# Side-chain replacements in a nanobody against a Winogradskyella DUF4174 protein

The target is a DUF4174 domain-containing protein from Winogradskyella: MKYLILIAVLSVSAISNSQELEKYKWSNRILLVVSKTETFNKAELQIKNLLLKPKELSERKLLIYRIHPNTYRIENSNDSDWIINSKLYKTYNAKDDEFKMVLIGLDGGIKLSQNDVLSTEALFSKIDSMPMRASELKNKQ

The starting binder is a nanobody (VHH): QLQLVESGGGLVQAGGSMRLSCAASRNVIFSQMGWHRQAPGKQRELVAKIRGGETDYADSVKGRFTISRDNTKNTVYLQMNSLKVEDTAVYYCAALDKSGGTLYWGQGTQVTVSS

In silico complex, binder last:
């Protein structure tokens, strides 16, 4: 009884604080494109170039999050509505840099974090070099 | 010109209650509305938001504050109960436009909680 109640309380708390990205663990890779200003040219270019390659994004299970201080949107989702959220920005851009790009792997771990864009080819090569991506490619054969 | 107009702020004693209102100046479809606050010397923080009846609150206000929305008047409310001195801030209404991703802000209303 006591352990079941404790587990339920912890599960609710964890879900409420990390639910947005945690729900994609073992389902999707996530690219966070974080900018302080809504019209930041680097963020727009990064996202625009990636969205030109929808099949390649789908094959890599890559979701693209555009994150601003108080909002985010999943750029390549069927539900592409902007969402009021301040927690993602504070979590992934705590230093309040003008731009941050973060790649999160299937295991929920940060695989790349930098303050500049990465070409579409370089990003895909980074993902393709990951052990879980290599396993995916073998299973397709 | 879209404007968000807050009302209901002022001075209140600790333990008291206050209700803030925010109305849009014209009919616009907002996907979300919410309240942020900024205390002196601190960054603006999300207090509460509402999307299609779904609500979310900052931990510091859960159980004390309630957000609600009147879709017929395009108005959002913040009921603040059991107010603490720490709740003293300028409170800003925020609304997110359905299509453009633009977060609109009101001019803010001062809430001052005295002990």
């Amino acid at each position: 009884m006591k352990y079941l109640i404790l587990i339920a309380v912890l599960s609710v708390s964890a879900i409420s604080n990390s639910q947005e990205l945690e729900k994609y663990k073992w389902s999707n890779r996530i690219l966070l494109v974080v900018s302080k200003t809504e019209t930041f040219n680097k963020a727009e270019l990064q996202i625009k170039n990636l969205l030109l390659k929808p099949k390649e994004l789908s094959e890599r299970k890559l979701l693209i999050y555009r994150i601003h201080p108080n909002t985010y949107r999943i750029e390549n989702s069927n539900d592409s509505d902007w969402i009021i959220n301040s927690k993602l920005y504070k979590t992934y851009n705590a230093k309040d840099d003008e731009f941050k790009m973060v790649l999160i792997g299937l295991d929920g771990g940060i695989k790349l974090s930098q303050n500049d864009v990465l070409s579409t080819e370089a990003l895909f090569s980074k993902i393709d070099s990951m052990p879980m991506r290599a396993s995916e490619l073998k299973n397709k054969q | 010109q879209l404007q968000l107009v807050e009302s209901g702020g002022g001075l209140v004693q600790a333990g008291g209650s206050m209700r803030l209102s925010c109305a849009a100046s014209r009919n616009v479809i907002f996907s979300q509305m919410g309240w942020h606050r900024q205390a002196p010397g601190k960054q603006r923080e999300l207090v509460a938001k509402i999307r299609g009846g779904e609500t979310d609150y900052a931990d510091s206000v859960k159980g004390r504050f309630t957000i609600s929305r009147d879709n017929t008047k395009n108005t959002v409310y913040l009921q603040m109960n059991s107010l603490k001195v720490e709740d003293t801030a300028v409170y800003y209404c925020a609304a997110l436009d359905k299509s453009g991703g633009t977060l609109y802000w009101g001019q803010g209303t001062q809430v001052t909680v005295s002990s």

Residues are numbered sequentially along each chain, not by an antibody scheme. All structures and binding effects described here come from computation, and none has been measured.

The site centres on the target's Ile83 and Ile84, which lie in a strand, together with Thr71, also in a strand, and the loop residues Asn70, Asp81 and Trp82. In the starting model, the binder's three complementarity-determining regions (CDRs) and its framework all converge on Ile84, through Gln32, Leu46, Lys49, Leu96 and Leu103. Beside this largely nonpolar cluster, the binder's Arg51 lies against the target's Ile83 and forms salt bridges with Asp79 and Asp81. Each step makes one replacement in the best design so far and is compared with that design.

1. Ser99→Gly removes a small polar side chain from CDR3, at a position with no steady contact with the target. Predicted binding is essentially unchanged, and the starting design stays. Glycine makes no steady contact either, which suggests that the serine hydroxyl contributes little to the interface.

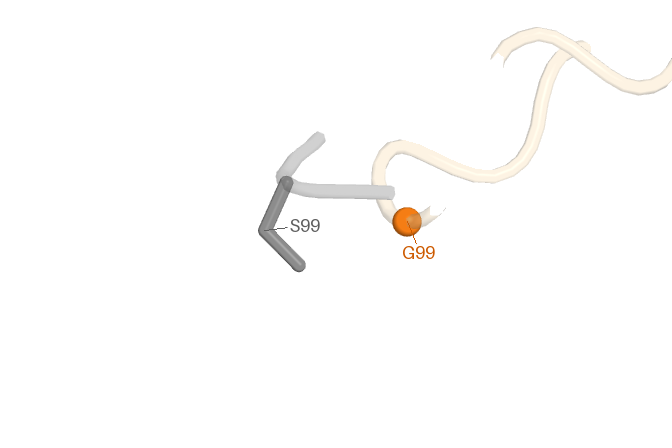
Ser99→Gly, with no target residue near enough to draw; close-ups show the old side chain in gray, the new one in orange and target residues in blue. The close-ups each come from a single predicted structure, whose polar contacts are dashed; the text goes by what most predictions agree on, which may be fewer bonds.

2. Leu103→Ala shortens a CDR3 side chain that rests against the target's Asn70, Thr71 and Ile84. Predicted binding is far weaker, so leucine is retained. The variant cannot be placed on the target with confidence, leaving its contacts unknown. Leucine spans two separate stretches of the target chain, and the single methyl group of alanine is probably too short to do the same.

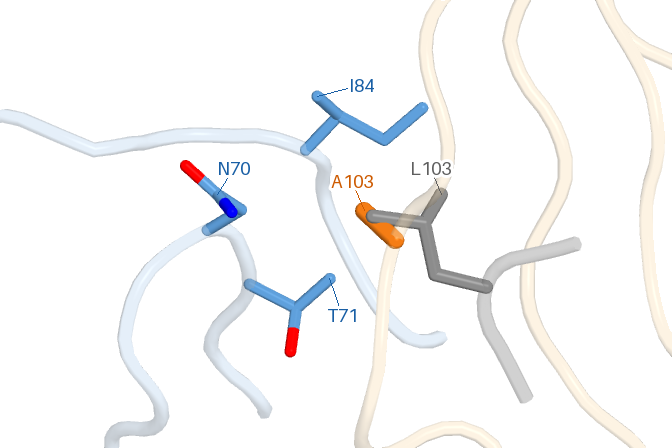
Leu103→Ala, with the target's Asn70, Thr71 and Ile84.

3. Lys49→Val alters a CDR2 residue that lies against the target's Ile84 and hydrogen-bonds to its backbone. The variant has stronger predicted binding and becomes the best design so far. Valine gives up the hydrogen bond but stays against Ile84. Elsewhere, the binder's Leu46 gains contact with the target's Ser86, while its Arg51 loses the salt bridge to Asp81. A compact, branched hydrocarbon may suit the isoleucine surface better than lysine, whose charge is costly to shield from water.

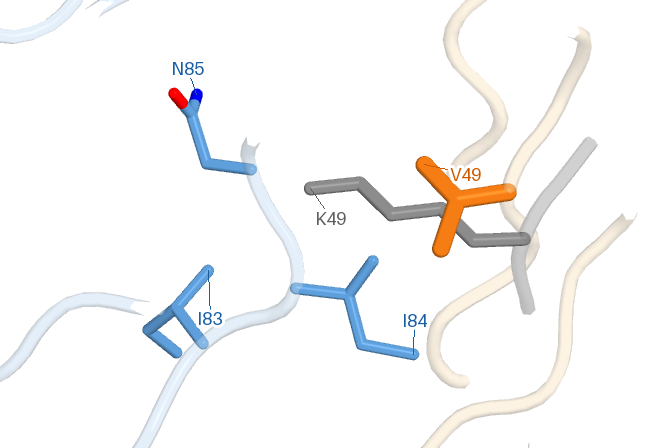
Lys49→Val, beside the target's Ile83, Ile84 and Asn85.

4. Leu103→Ala, now in the presence of Val49, trims the side chain that meets the target's Asn70, Thr71 and Ile84. The result is much weaker predicted binding, and the replacement is dropped. No reliable arrangement of the complex emerges. Although the binder's Val49 also touches Ile84, it apparently cannot stand in for the leucine.

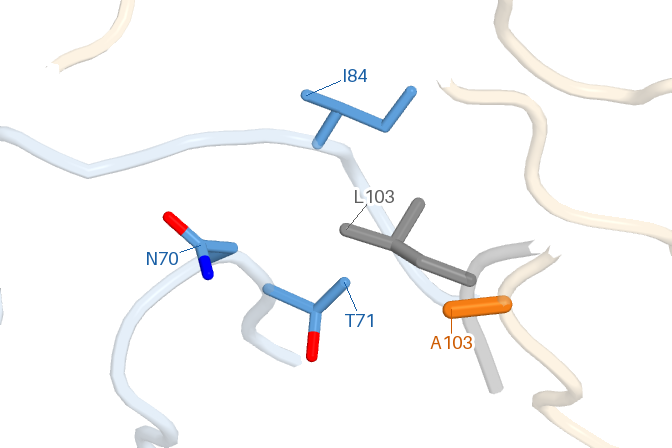
Leu103→Ala, laid onto the earlier design's pose, with the target's Asn70, Thr71 and Ile84.

5. Gly101→Pro puts a ring into CDR3 where glycine only grazes the target's Glu38, Thr71 and Trp82. Predicted binding is stronger, and Pro101 is carried forward with Val49. The proline settles against the target's Glu38, His68 and Trp82, and the binder's Leu96 picks up a contact with Thr71 that was also seen in the starting model. Two effects plausibly combine: the ring offers nonpolar surface to the tryptophan, and it restricts the backbone, so that the loop has less freedom to lose on binding.

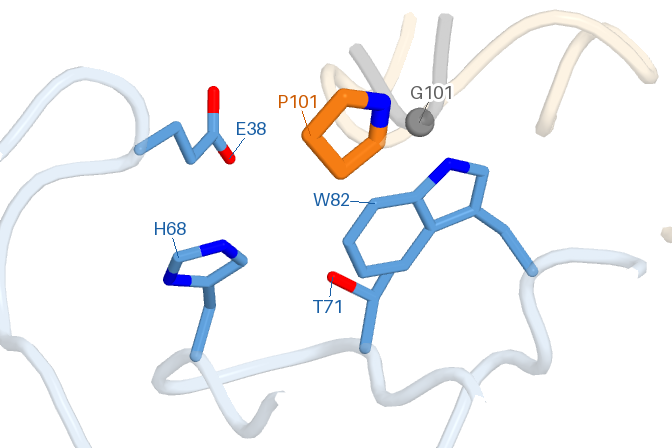
Gly101→Pro, with the target's Glu38, His68, Thr71 and Trp82.

6. Ser99→Gly is made in the proline-containing loop, where the serine lightly brushes the target's Trp82. There is no appreciable change in predicted binding, and serine stays. Glycine brushes Trp82 just as lightly, so this marginal contact does not seem to need a side chain.

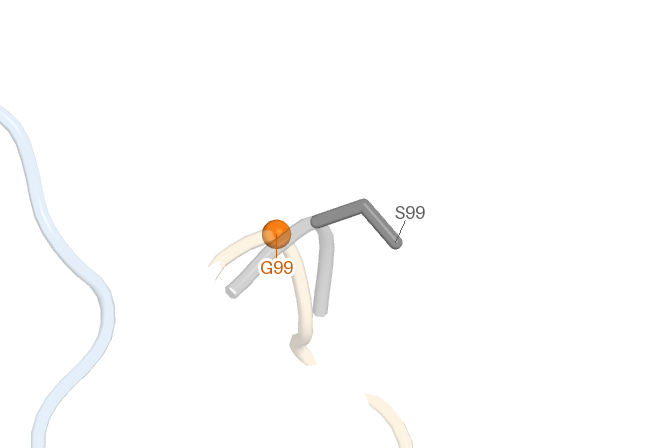
Ser99→Gly, with no target residue close enough to be shown.

7. Gln32→Tyr changes a CDR1 residue that hydrogen-bonds to the backbone of the target's Trp82 and Ile84 and lies against Ile83 and Ile84. Predicted binding becomes far weaker, and glutamine is kept. The model gives no trustworthy placement for the variant. A glutamine amide can donate and accept hydrogen bonds at once, which suits an exposed stretch of backbone. The bulky, rigid ring of tyrosine probably cannot reproduce that geometry.

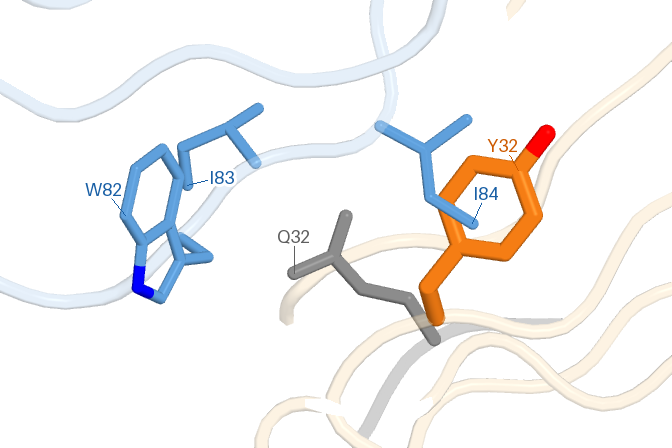
Gln32→Tyr, superimposed on the earlier design's pose, with the target's Trp82, Ile83 and Ile84.

8. Gly100→Ser adds a small side chain at a CDR3 position in only glancing contact with the target's Trp82. Stronger predicted binding follows, and Ser100 joins Val49 and Pro101 in the best design so far. The serine itself still only skims Trp82, and the changes occur around it. The binder's Lys98 now rests on the target's Asp81 and forms a backbone-to-backbone hydrogen bond with Trp82, while Pro101 loses contact with the target's His68. The benefit is probably indirect, with serine, less flexible than glycine, favoring a loop shape that brings the two backbones together.

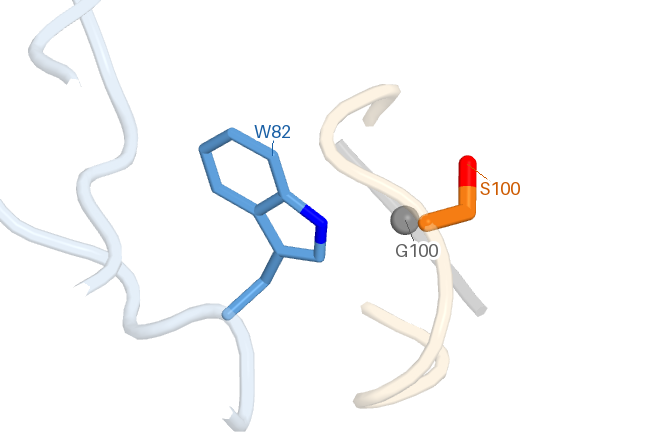
Gly100→Ser, near the target's Trp82.

9. Pro101→Tyr exchanges the CDR3 residue that sits against the target's Glu38 and Trp82 and makes a backbone hydrogen bond to Thr71. Predicted binding is much weaker, so proline remains. Tyrosine keeps only the Trp82 contact. The binder's Leu96 parts from Thr71, and its Lys98 loses both links to Asp81 and Trp82. New contacts, from the binder's Leu46 to the target's Asn85 and from its Tyr57 to the target's Lys87, do not compensate. These scattered losses suggest that proline supports the shape of the loop in a way that a larger ring on a freer backbone cannot.

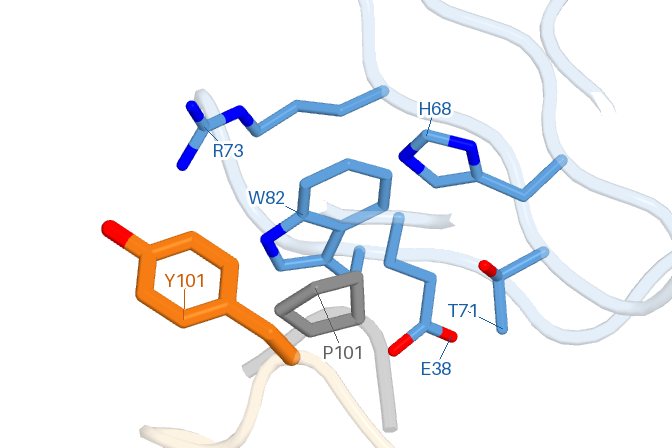
Pro101→Tyr, with the target's Glu38, His68, Thr71, Arg73 and Trp82.

10. Leu103→Ala cuts back the side chain touching the target's Asn70, Thr71 and Ile84, this time in a CDR3 carrying Ser100 and Pro101. The variant shows far weaker predicted binding and is set aside. Alanine makes no lasting contact, and the nanobody shifts on the target, with its Leu46 leaving Ile84 and Ser86. The binder's Arg44 gains a backbone hydrogen bond with the target's Lys90, and its Trp105 meets Asn70. Leu103 thus appears to anchor the orientation of the whole binder.

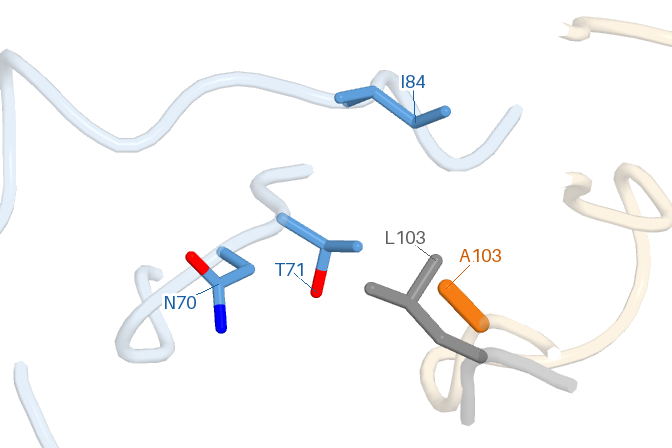
Leu103→Ala, shown against the target's Asn70, Thr71 and Ile84.

11. Gln32→Tyr, with Ser100 now present, replaces the side chain that hydrogen-bonds to the target backbone at Trp82 and Ile84 and touches Ile83 and Ile84. Predicted binding is again far weaker, and Gln32 stays. How the variant would sit on the target is uncertain. The backbone pairing gained in CDR3 seems unable to make up for a tyrosine in CDR1.

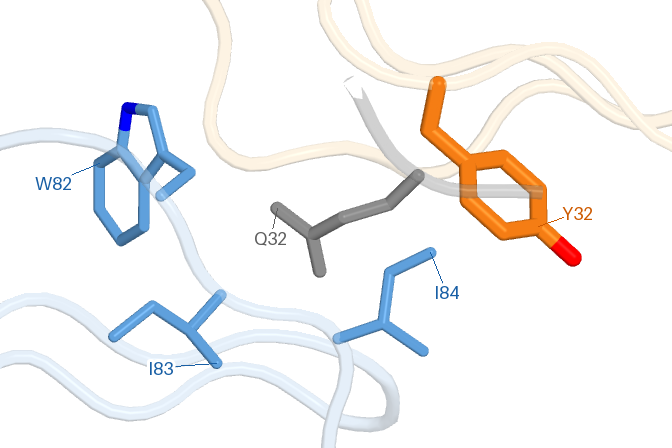
Gln32→Tyr, with the target's Trp82, Ile83 and Ile84.

12. Ser99→Gly removes the side chain next to Ser100, at a position that only just reaches the target's Trp82. Predicted binding holds about level, and the replacement is not adopted. Gly99 forms a backbone hydrogen bond to the target's Asp81, but the binder's Lys98 loses its contact with Asp81 and its hydrogen bond with Trp82. The gain and the losses may roughly cancel.

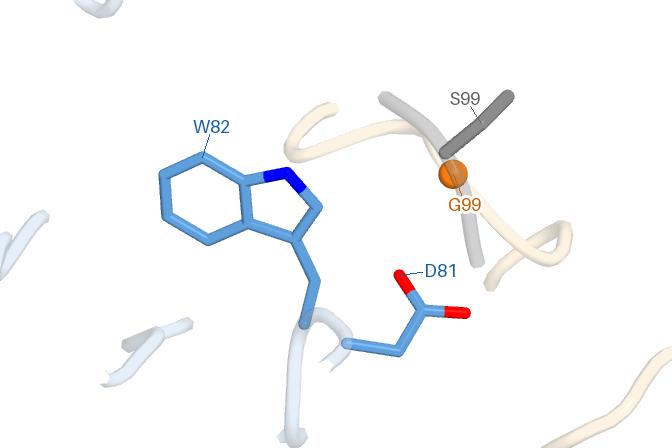
Ser99→Gly, with the target's Asp81 and Trp82.

13. Asp56→Leu swaps an acidic CDR2 residue, in faint contact with the target's Lys87, for a nonpolar one. This leaves predicted binding much as it was, and aspartate is retained. Leucine finds no steady partner. The opposite charges were probably too loosely paired to matter, and added hydrocarbon offers little without a surface to cover.

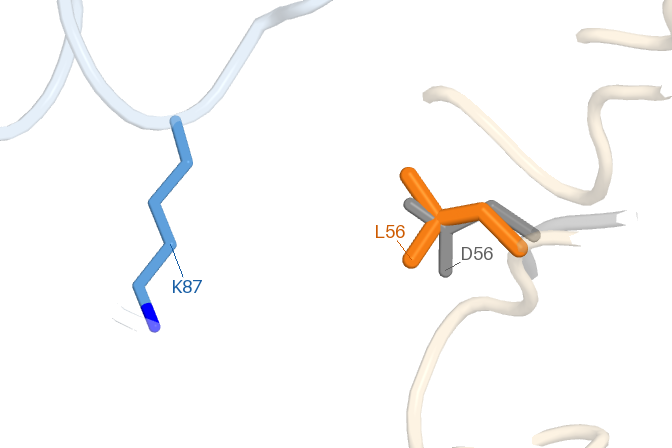
Asp56→Leu, near the target's Lys87.

14. Leu96→Glu introduces a charge at a CDR3 position that nestles among the target's Thr71, Trp82, Ile83 and Ile84. Predicted binding is weaker, and leucine is kept. Glutamate makes only slight contact with Trp82 and Ile84. The binder's Lys98 loses both its links, and its Leu46 leaves the target's Ser86, although Pro101 and Trp105 gain contacts with the target's His68 and Asn70, respectively. A carboxylate is likely a poor match for this mostly nonpolar patch, where it would shed water without gaining a countercharge.

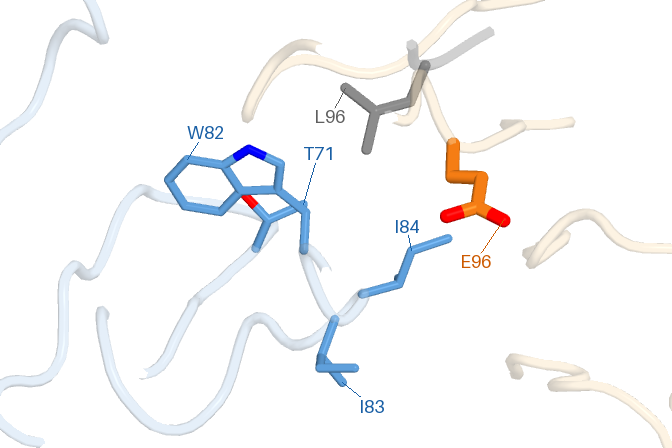
Leu96→Glu, with the target's Thr71, Trp82, Ile83 and Ile84.

15. Phe30→Leu replaces an aromatic CDR1 residue that has no persistent contact with the target. Predicted binding is about the same, so phenylalanine stays. Leucine likewise remains out of steady contact. A backbone hydrogen bond appears between the binder's Tyr57 and the target's Lys87, but the contacts do not explain why it forms or why it brings no clear benefit.

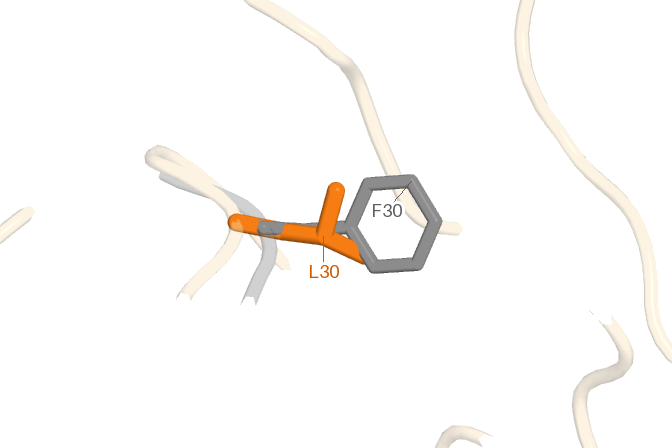
Phe30→Leu, with no target residue near enough to appear.

The best design overall is that of step 8, carrying Lys49→Val, Gly100→Ser and Gly101→Pro: QLQLVESGGGLVQAGGSMRLSCAASRNVIFSQMGWHRQAPGKQRELVAVIRGGETDYADSVKGRFTISRDNTKNTVYLQMNSLKVEDTAVYYCAALDKSSPTLYWGQGTQVTVSS

Its predicted binding is far stronger than that of the starting design, and its interface is modelled with moderate confidence.

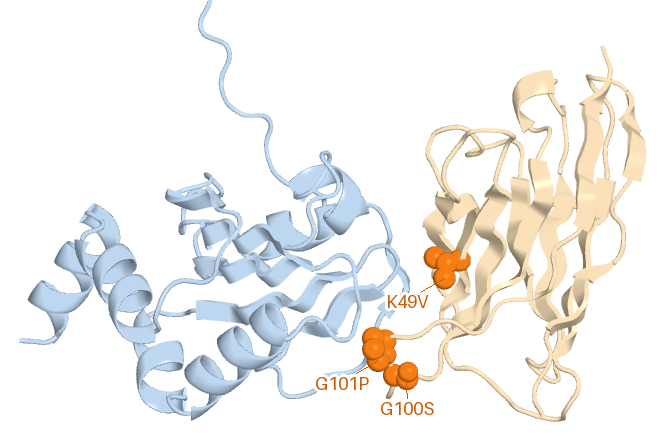
The whole final complex, with the target in pale blue, the binder in pale orange and the side chains that differ from the start as orange spheres.

For this target, the predictions favor a binder that surrounds Ile84 and its neighbors with aliphatic side chains while hydrogen-bonding to the adjacent backbone. On the binder, that means leucine at 96 and 103, valine in preference to lysine at 49, and the amide of glutamine at 32. In CDR3 they favor proline at 101, against the target's Glu38 and Trp82, and serine at 100, which seems to help the backbone of Lys98 pair with Trp82. The binder's Leu46, Arg51 and Thr102 also make contacts, though no replacement tests their importance.

The predictions disfavor shortening the binder's Leu103 to alanine, placing a negative charge at 96, and putting tyrosine at 32 or 101, while the replacements tried at 30, 56 and 99 make little difference. The favored binder keeps a close-fitting nonpolar cluster, an amide facing the target's backbone, and a CDR3 whose residues at 100 and 101 are small but less flexible than glycine.